# Side-chain swaps in a minibinder against PYL12

The binder covers a largely hydrophobic helix face, edged with charged residues, and the neighbouring loops of PYL12, an abscisic acid receptor from flowering plants. All structures and outcomes here are computed rather than measured, and real binding may differ.

Target sequence: MKNQYHTSQLSSNQCGSSLVQTIDAPLPLVWSIIRRFDNPQAYKLFVKSCKLRSSNGGIGSVREVMVVSGLPAATSTERLDELDDECHVMMISIIGGDHRLVNYRSTTTLHEISEEGMNGGKTEVVESYVVDVPAGNSKEDTCCFANMIIGCNLRSLARITEKMAKFHL

Starting binder, 83 residues: MSKYEKILEELGLGKGKPTLSAEELFNKLMDIMKFVGHAFFSNGDSGWRKVFKEILEVAEKNVEEDPDNEDLKEFYEIIKKAM

This is the structural model for those sequences.
């Protein structure tokens, strides 16, 4: 069930939220893009490039992300904590980089949407996170920044996968 | 205040601006993220959230004026969810 992956208790100096994106594309197609830990730039707007640090892309792998130019950060170091192809669950931690998202953890789940008169073809993506509030920033500022990143990325994912689904009719 | 009006003008989201296409709105999201990232990274004042509130007001007006435009609706939802 969705809520078992997206309910978190926050400590006093943390914030978190959940974002939901509906995508007019089949779940296996959407999952095929999200699950590629070594290729976040396929849909994430703020990633210029990515390479695996020390492994084959399975659980425990670490990726080194290069951030697009113009942002005040250049890198992010991220670990794959969970990848469940059966339940469509992906969990990632940010463990380093020259940014201010400390102890950031995200959970992404995919769910098939059934519509009356149609079977399959639509996907609901839920992405939630918890992150420490940096000194000098408010919870509201921190969540606003994270929510903006996630919202942009999920919308990009939707546009890409909807095009792919339309092309494969 | 005045710096935020300048930012809105540079983004093409000032009062009386024409409705933007989906591609133009998405490009503006990137420019907004550059602004927000620098404000957040600089341990800055919360003033950038005031810019977000003004952007949300513009986005809401754009949806009201063109309610069948799904890209404007998605832009509005992205900004609203960030708040």
């Amino acid at each position: 069930m969705k809520n078992q992956y997206h309910t978190s208790q926050l400590s006093s100096n943390q914030c978190g939220s959940s974002l939901v994106q509906t995508i007019d594309a089949p779940l296996p197609l959407v999952w095929s893009i999200i699950r590629r830990f070594d290729n976040p730039q396929a849909y994430k707007l703020f990633v210029k490039s990515c390479k695996l640090r020390s492994s084959n892309g399975g659980i425990g792998s670490v990726r080194e992300v290069m951030v697009v130019s113009g942002l005040p950060a250049a890198t992010s170091t991220e670990r794959l904590d969970e990848l469940d192809d059966e339940c469509h669950v992906m969990m990632i931690s940010i463990i380093g980089g020259d940014h201010r998202l400390v102890n950031y953890r995200s959970t992404t789940t995919l769910h098939e949407i059934s519509e009356e008169g149609m079977n399959g073809g639509k996907t609901e993506v839920v992405e939630s996170y918890v992150v420490d509030v940096p000194a000098g920033n408010s919870k509201e500022d921190t969540c606003c920044f994270a929510n903006m990143i996630i919202g942009c990325n999920l919308r990009s994912l939707a546009r890409i996968t909807e095009k792919m689904a339309k092309f494969h009719l | 205040m005045s710096k935020y009006e300048k930012i809105l003008e540079e983004l093409g989201l000032g009062k009386g601006k024409p409705t933007l296409s989906a591609e133009e709105l998405f490009n503006k999201l990137m420019d907004i993220m550059k602004f927000v990232g620098h404000a957040f990274f600089s341990n800055g004042d919360s003033g950038w959230r005031k810019v977000f509130k003004e952007i949300l007001e513009v986005a809401e007006k754009n949806v009201e004026e063109d309610p069948d435009n799904e890209d404007l609706k998605e832009f509005y939802e992205i900004i609203k969810k960030a708040m």

The covered helix runs from target E140 to R159, and the loops contribute L45, F46, P72 and R100, among others. Each design is compared with the template, the best design so far. Swaps are always in the binder.

## A82H

A82, in binder helix 4, rests against target N147 and M148. Histidine brings a large predicted loss. No reliable binding pose emerges, possibly because the ring cannot fit where a methyl group sat.

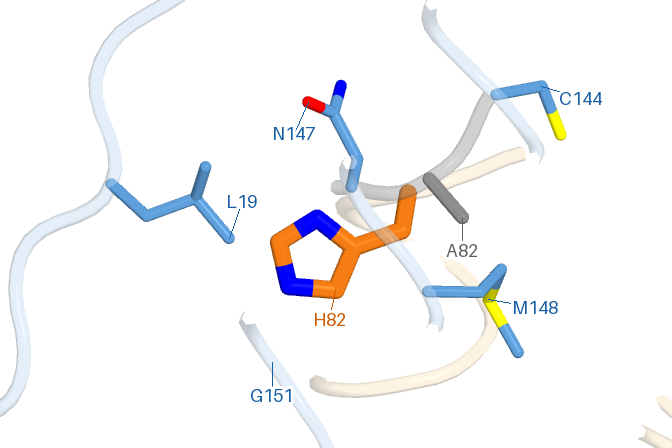
A82H near target N147 and M148, with the old side chain gray, the new one orange and target residues blue. The close-ups each come from a single predicted structure, whose polar contacts are dashed; a bond that most other predictions lack is treated as absent in the text.

## F41P

F41, in binder helix 2, lies against target P72 and R100. The design ranks far lower, and its placement on the target is uncertain. Proline removes the aromatic surface and may also distort the helix.

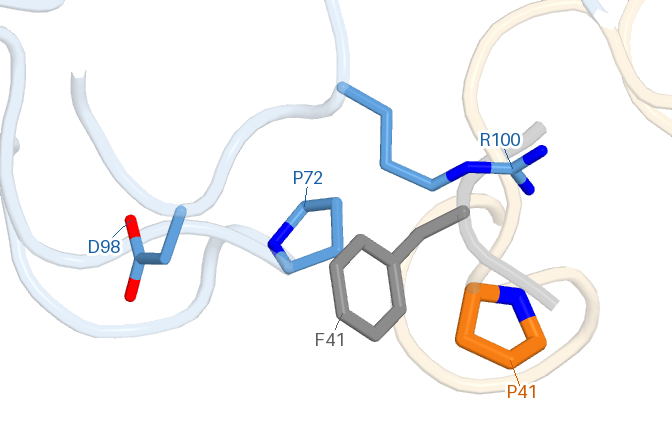
F41P beside target P72, D98 and R100.

## L29Q+S46N+F52Y+D71E

Binder L29 contacts target C152, and loop residue S46 grazes target D141. Binder F52 meets target C144 and M148, while D71 forms a salt bridge with target R159. The modelled interaction gets weaker. Y52 keeps its partners, but Q29 and E71 make only faint contact and N46 has no stable partner. Lost hydrophobic packing and the lost salt bridge are both plausible causes.

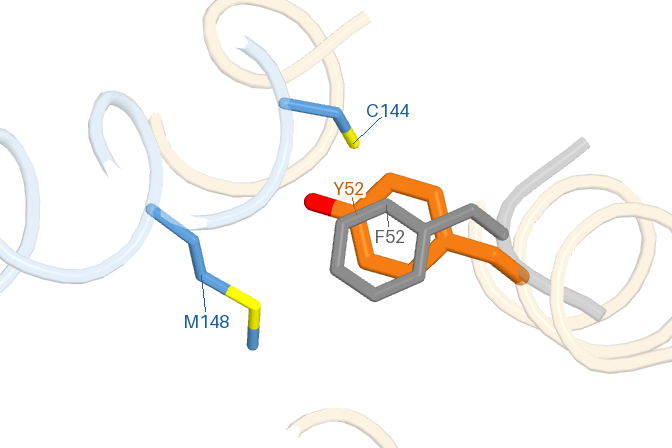
F52Y with target C144 and M148.

## A82I

Isoleucine replaces the alanine beside target N147 and M148. This design is expected to be a weaker binder. I82 retains only target M148, which binder I79 no longer packs against, suggesting that the added bulk displaces helix 4.

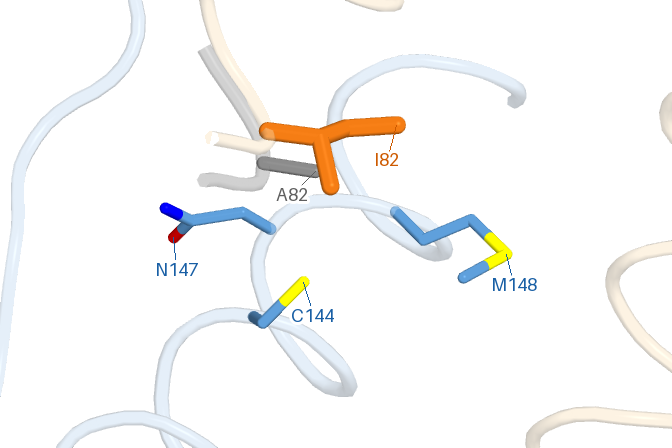
A82I with target C144, N147 and M148.

## M33N+H38F+R49Q+K50G

Binder M33 sits among target F46, F145, M148 and I149. H38 hydrogen-bonds to the target G70 backbone, R49 pairs with target D141, and K50 has no lasting contact. The predicted loss is large, with no dependable pose. Removing a hydrogen-bonding group and a charge while putting an amide in a hydrophobic patch could all contribute.

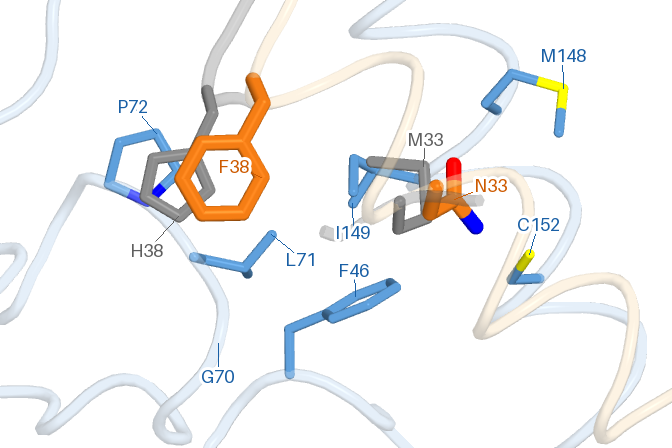
M33N and H38F among target F46, G70, P72, M148 and I149.

## A82V

Valine takes the place of A82 against target N147 and M148. The design ranks lower. Like isoleucine, valine keeps the M148 contact and loses N147, so even a modest branched side chain seems too bulky here.

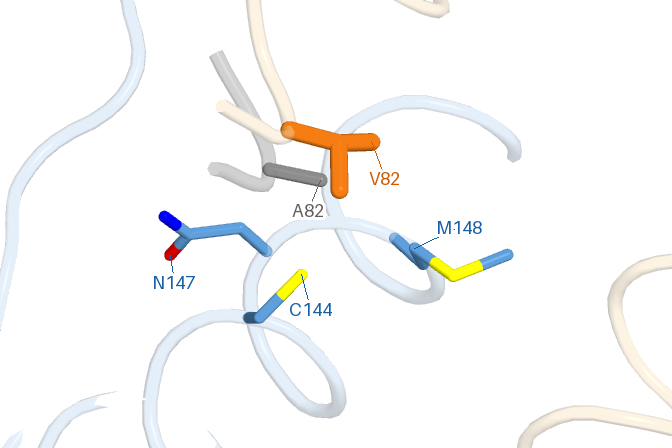
A82V beside target C144, N147 and M148.

## L29F

L29, in binder helix 2, touches target C152. With phenylalanine, the modelled interaction weakens. The ring also reaches target M148, but binder I79 loses that residue and binder F40 loses its backbone hydrogen bond to target R100. The local addition may come at the expense of the wider fit.

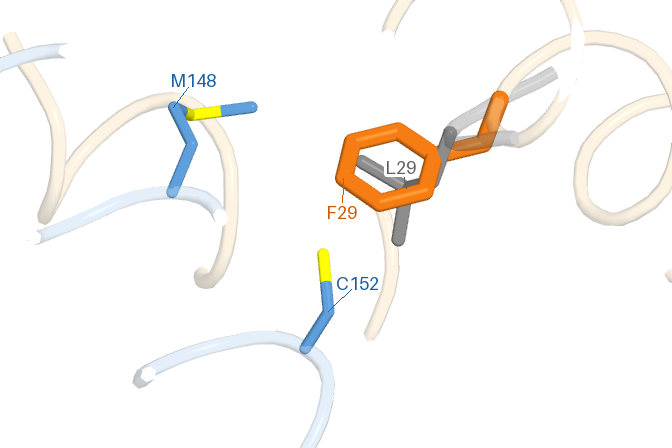
L29F with target M148 and C152.

## M33G

Glycine removes the helix 2 side chain that contacts target F46, F145, M148 and I149. The result is a predicted gain, and this design replaces the starting binder as template.

G33 only brushes the patch. Elsewhere, binder K34 gains a hydrogen bond to the target S69 backbone, F40 reaches target L101, and K81 trades a hydrogen bond with target V20 for one with S17. Removing methionine may let the binder settle differently, although the contacts do not establish the cause.

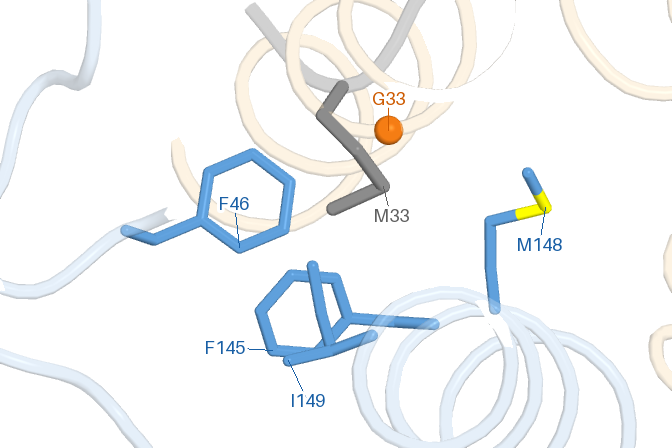
M33G facing target F46, F145, M148 and I149.

## H38L+F40Q+W48N+I79F

Binder H38 bonds to the target G70 backbone, and F40 nestles among target L101, P134, N137, T142 and F145. W48 covers target D141 and C144, and I79 meets target M148. The design ranks far below the template and cannot be placed reliably. Exchanging aromatic side chains for amides probably costs packing, but the individual effects are not separated.

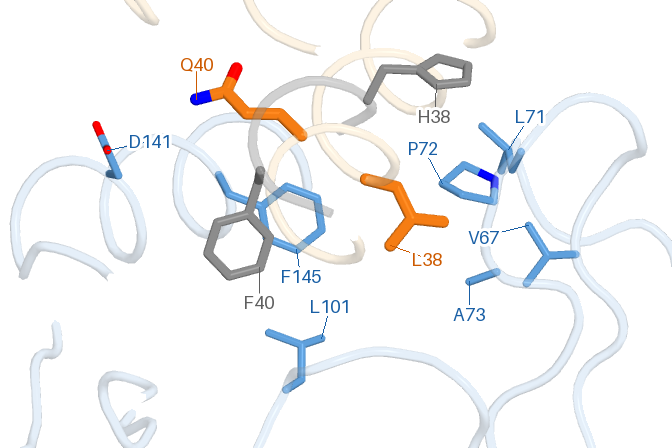
F40Q and H38L near target L71, P72, L101 and F145.

## M30D

M30, in binder helix 2, leans on target L45. The aspartate variant is expected to be a much weaker binder. D30 merely skims target L45 and F46. A short, charged side chain probably suits this hydrophobic loop poorly, since shedding water from a carboxylate is costly without a polar partner.

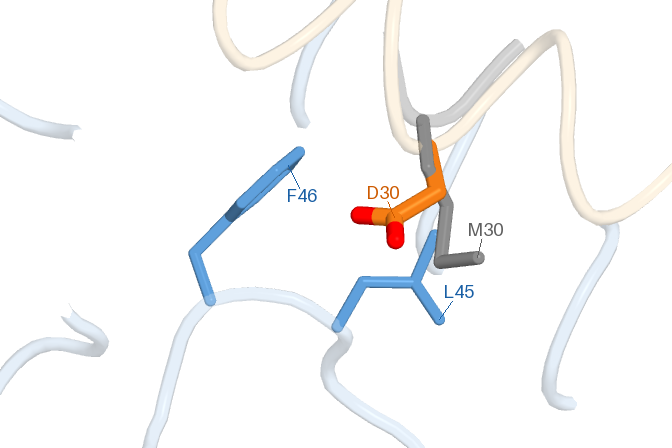
M30D beside target L45 and F46.

## H38F+F41L+N43A+R49E

Binder H38 bonds to target G70, and F41 contacts target P72, A73, H99, R100 and F145. Loop residue N43 touches target R100, and R49 forms a salt bridge with target D141. A large predicted loss follows, and the pose is unresolved. E49 may repel target D141, though the other swaps could matter as much.

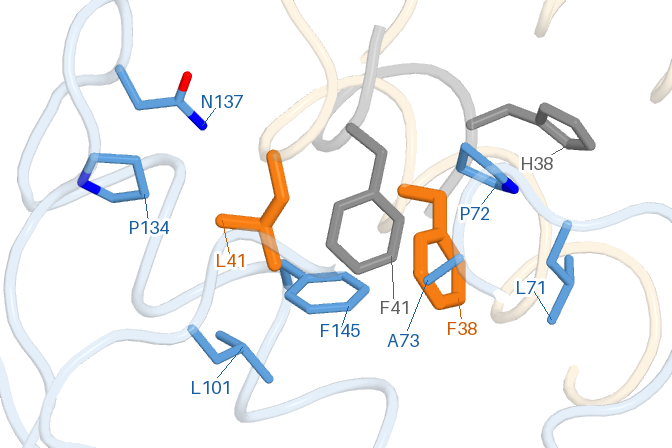
F41L and H38F with target L71, P72, L101 and F145.

## I32F+H38L+F41H+A82R

Binder I32 touches target M148, H38 and F41 both meet target P72, and A82 adjoins target N147 and M148. This combination ranks far lower and yields no trustworthy pose. Crowding by R82 would fit the earlier swaps at that position, but it is not isolated here.

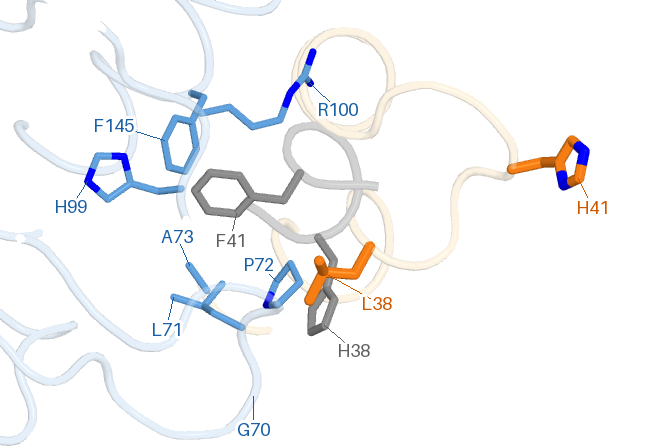
F41H and H38L, with the variant laid onto the template's pose, near target G70, P72, H99 and F145.

## D45S+F52L+L72I+E74D

Binder D45 and L72 have no persistent target contact. F52, in helix 3, lies against target C144 and M148, and E74, in helix 4, packs and forms a salt bridge with target R155. The modelled interaction gets stronger, and all four swaps join M33G in the template.

D74 keeps the salt bridge, L52 only grazes target C144, and S45 and I72 still lack steady partners. Binder M30, V36 and F41 gain target C152, M148 and L101 respectively, while binder F26 and K34 lose some contacts. Smaller side chains may let helix 2 seat better, but no single swap can be credited.

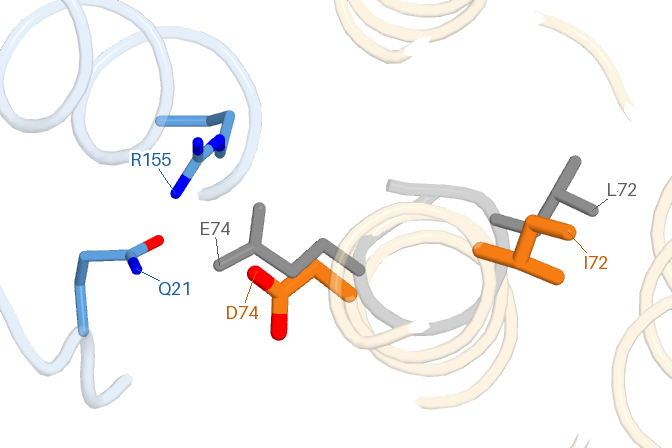
E74D and L72I with target Q21 and R155.

## A82H

In the current template, A82 still sits against target N147 and M148. Histidine again gives a large predicted loss and no credible pose. The swaps carried forward apparently make no room for it.

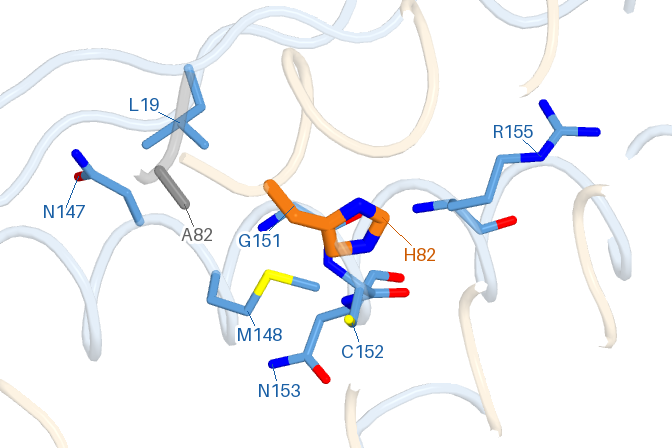
A82H, with the variant laid onto the template's pose, near target N147, M148 and G151.

## F26K

F26, in binder helix 2, lies across target R155, S156 and R159. The design ranks lower and is not kept. K26 contacts target L45 instead, and binder L29, M30 and V36 lose contacts along the target helix. Lysine lacks the flat ring and may be repelled by the arginines.

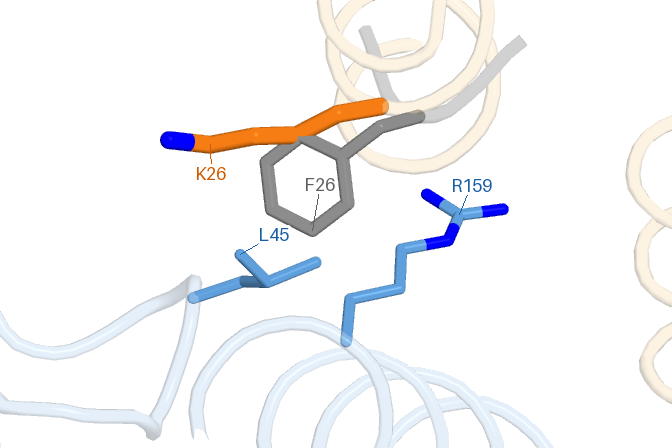
F26K, with the old binder laid onto the new pose, beside target L45 and R159.

## M33G+D45S+F52L+L72I+E74D

The best design carries these five swaps. It ranks far higher than the start, and its interface is predicted with confidence.

Final sequence: MSKYEKILEELGLGKGKPTLSAEELFNKLMDIGKFVGHAFFSNGSSGWRKVLKEILEVAEKNVEEDPDNEDIKDFYEIIKKAM

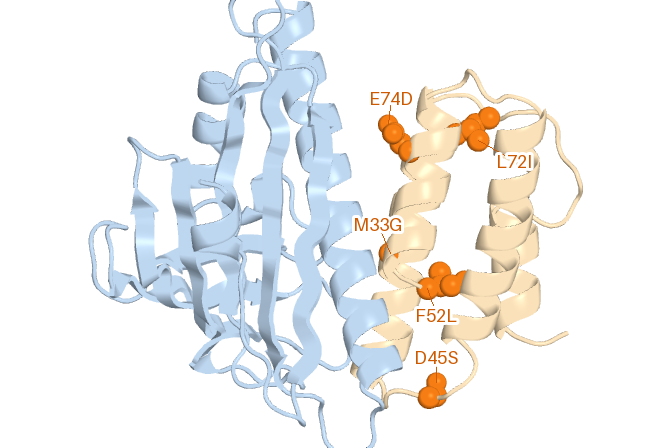
The final complex, with the target pale blue, the binder pale orange and side chains that differ from the start as orange spheres.

The predictions favor a hydrophobic face on binder helix 2: an aromatic F26 against target R155 and R159, L29 and M30 around target C152, I32 and V36 on target M148, and aromatic F40 and F41 between target F145 and the loops. Binder W48, I78 and I79 extend this packing. Around it, H38 hydrogen-bonds to target G70, while binder E23, R49 and D74 pair with target R159, D141 and R155 respectively, although none of these polar contacts is tested alone.

The predictions also favor small residues at two binder positions, glycine at 33 and alanine at 82. They argue against enlarging A82, against phenylalanine at 29 or proline at 41, and against replacing the hydrophobic side chains at 26 and 30 with lysine and aspartate respectively.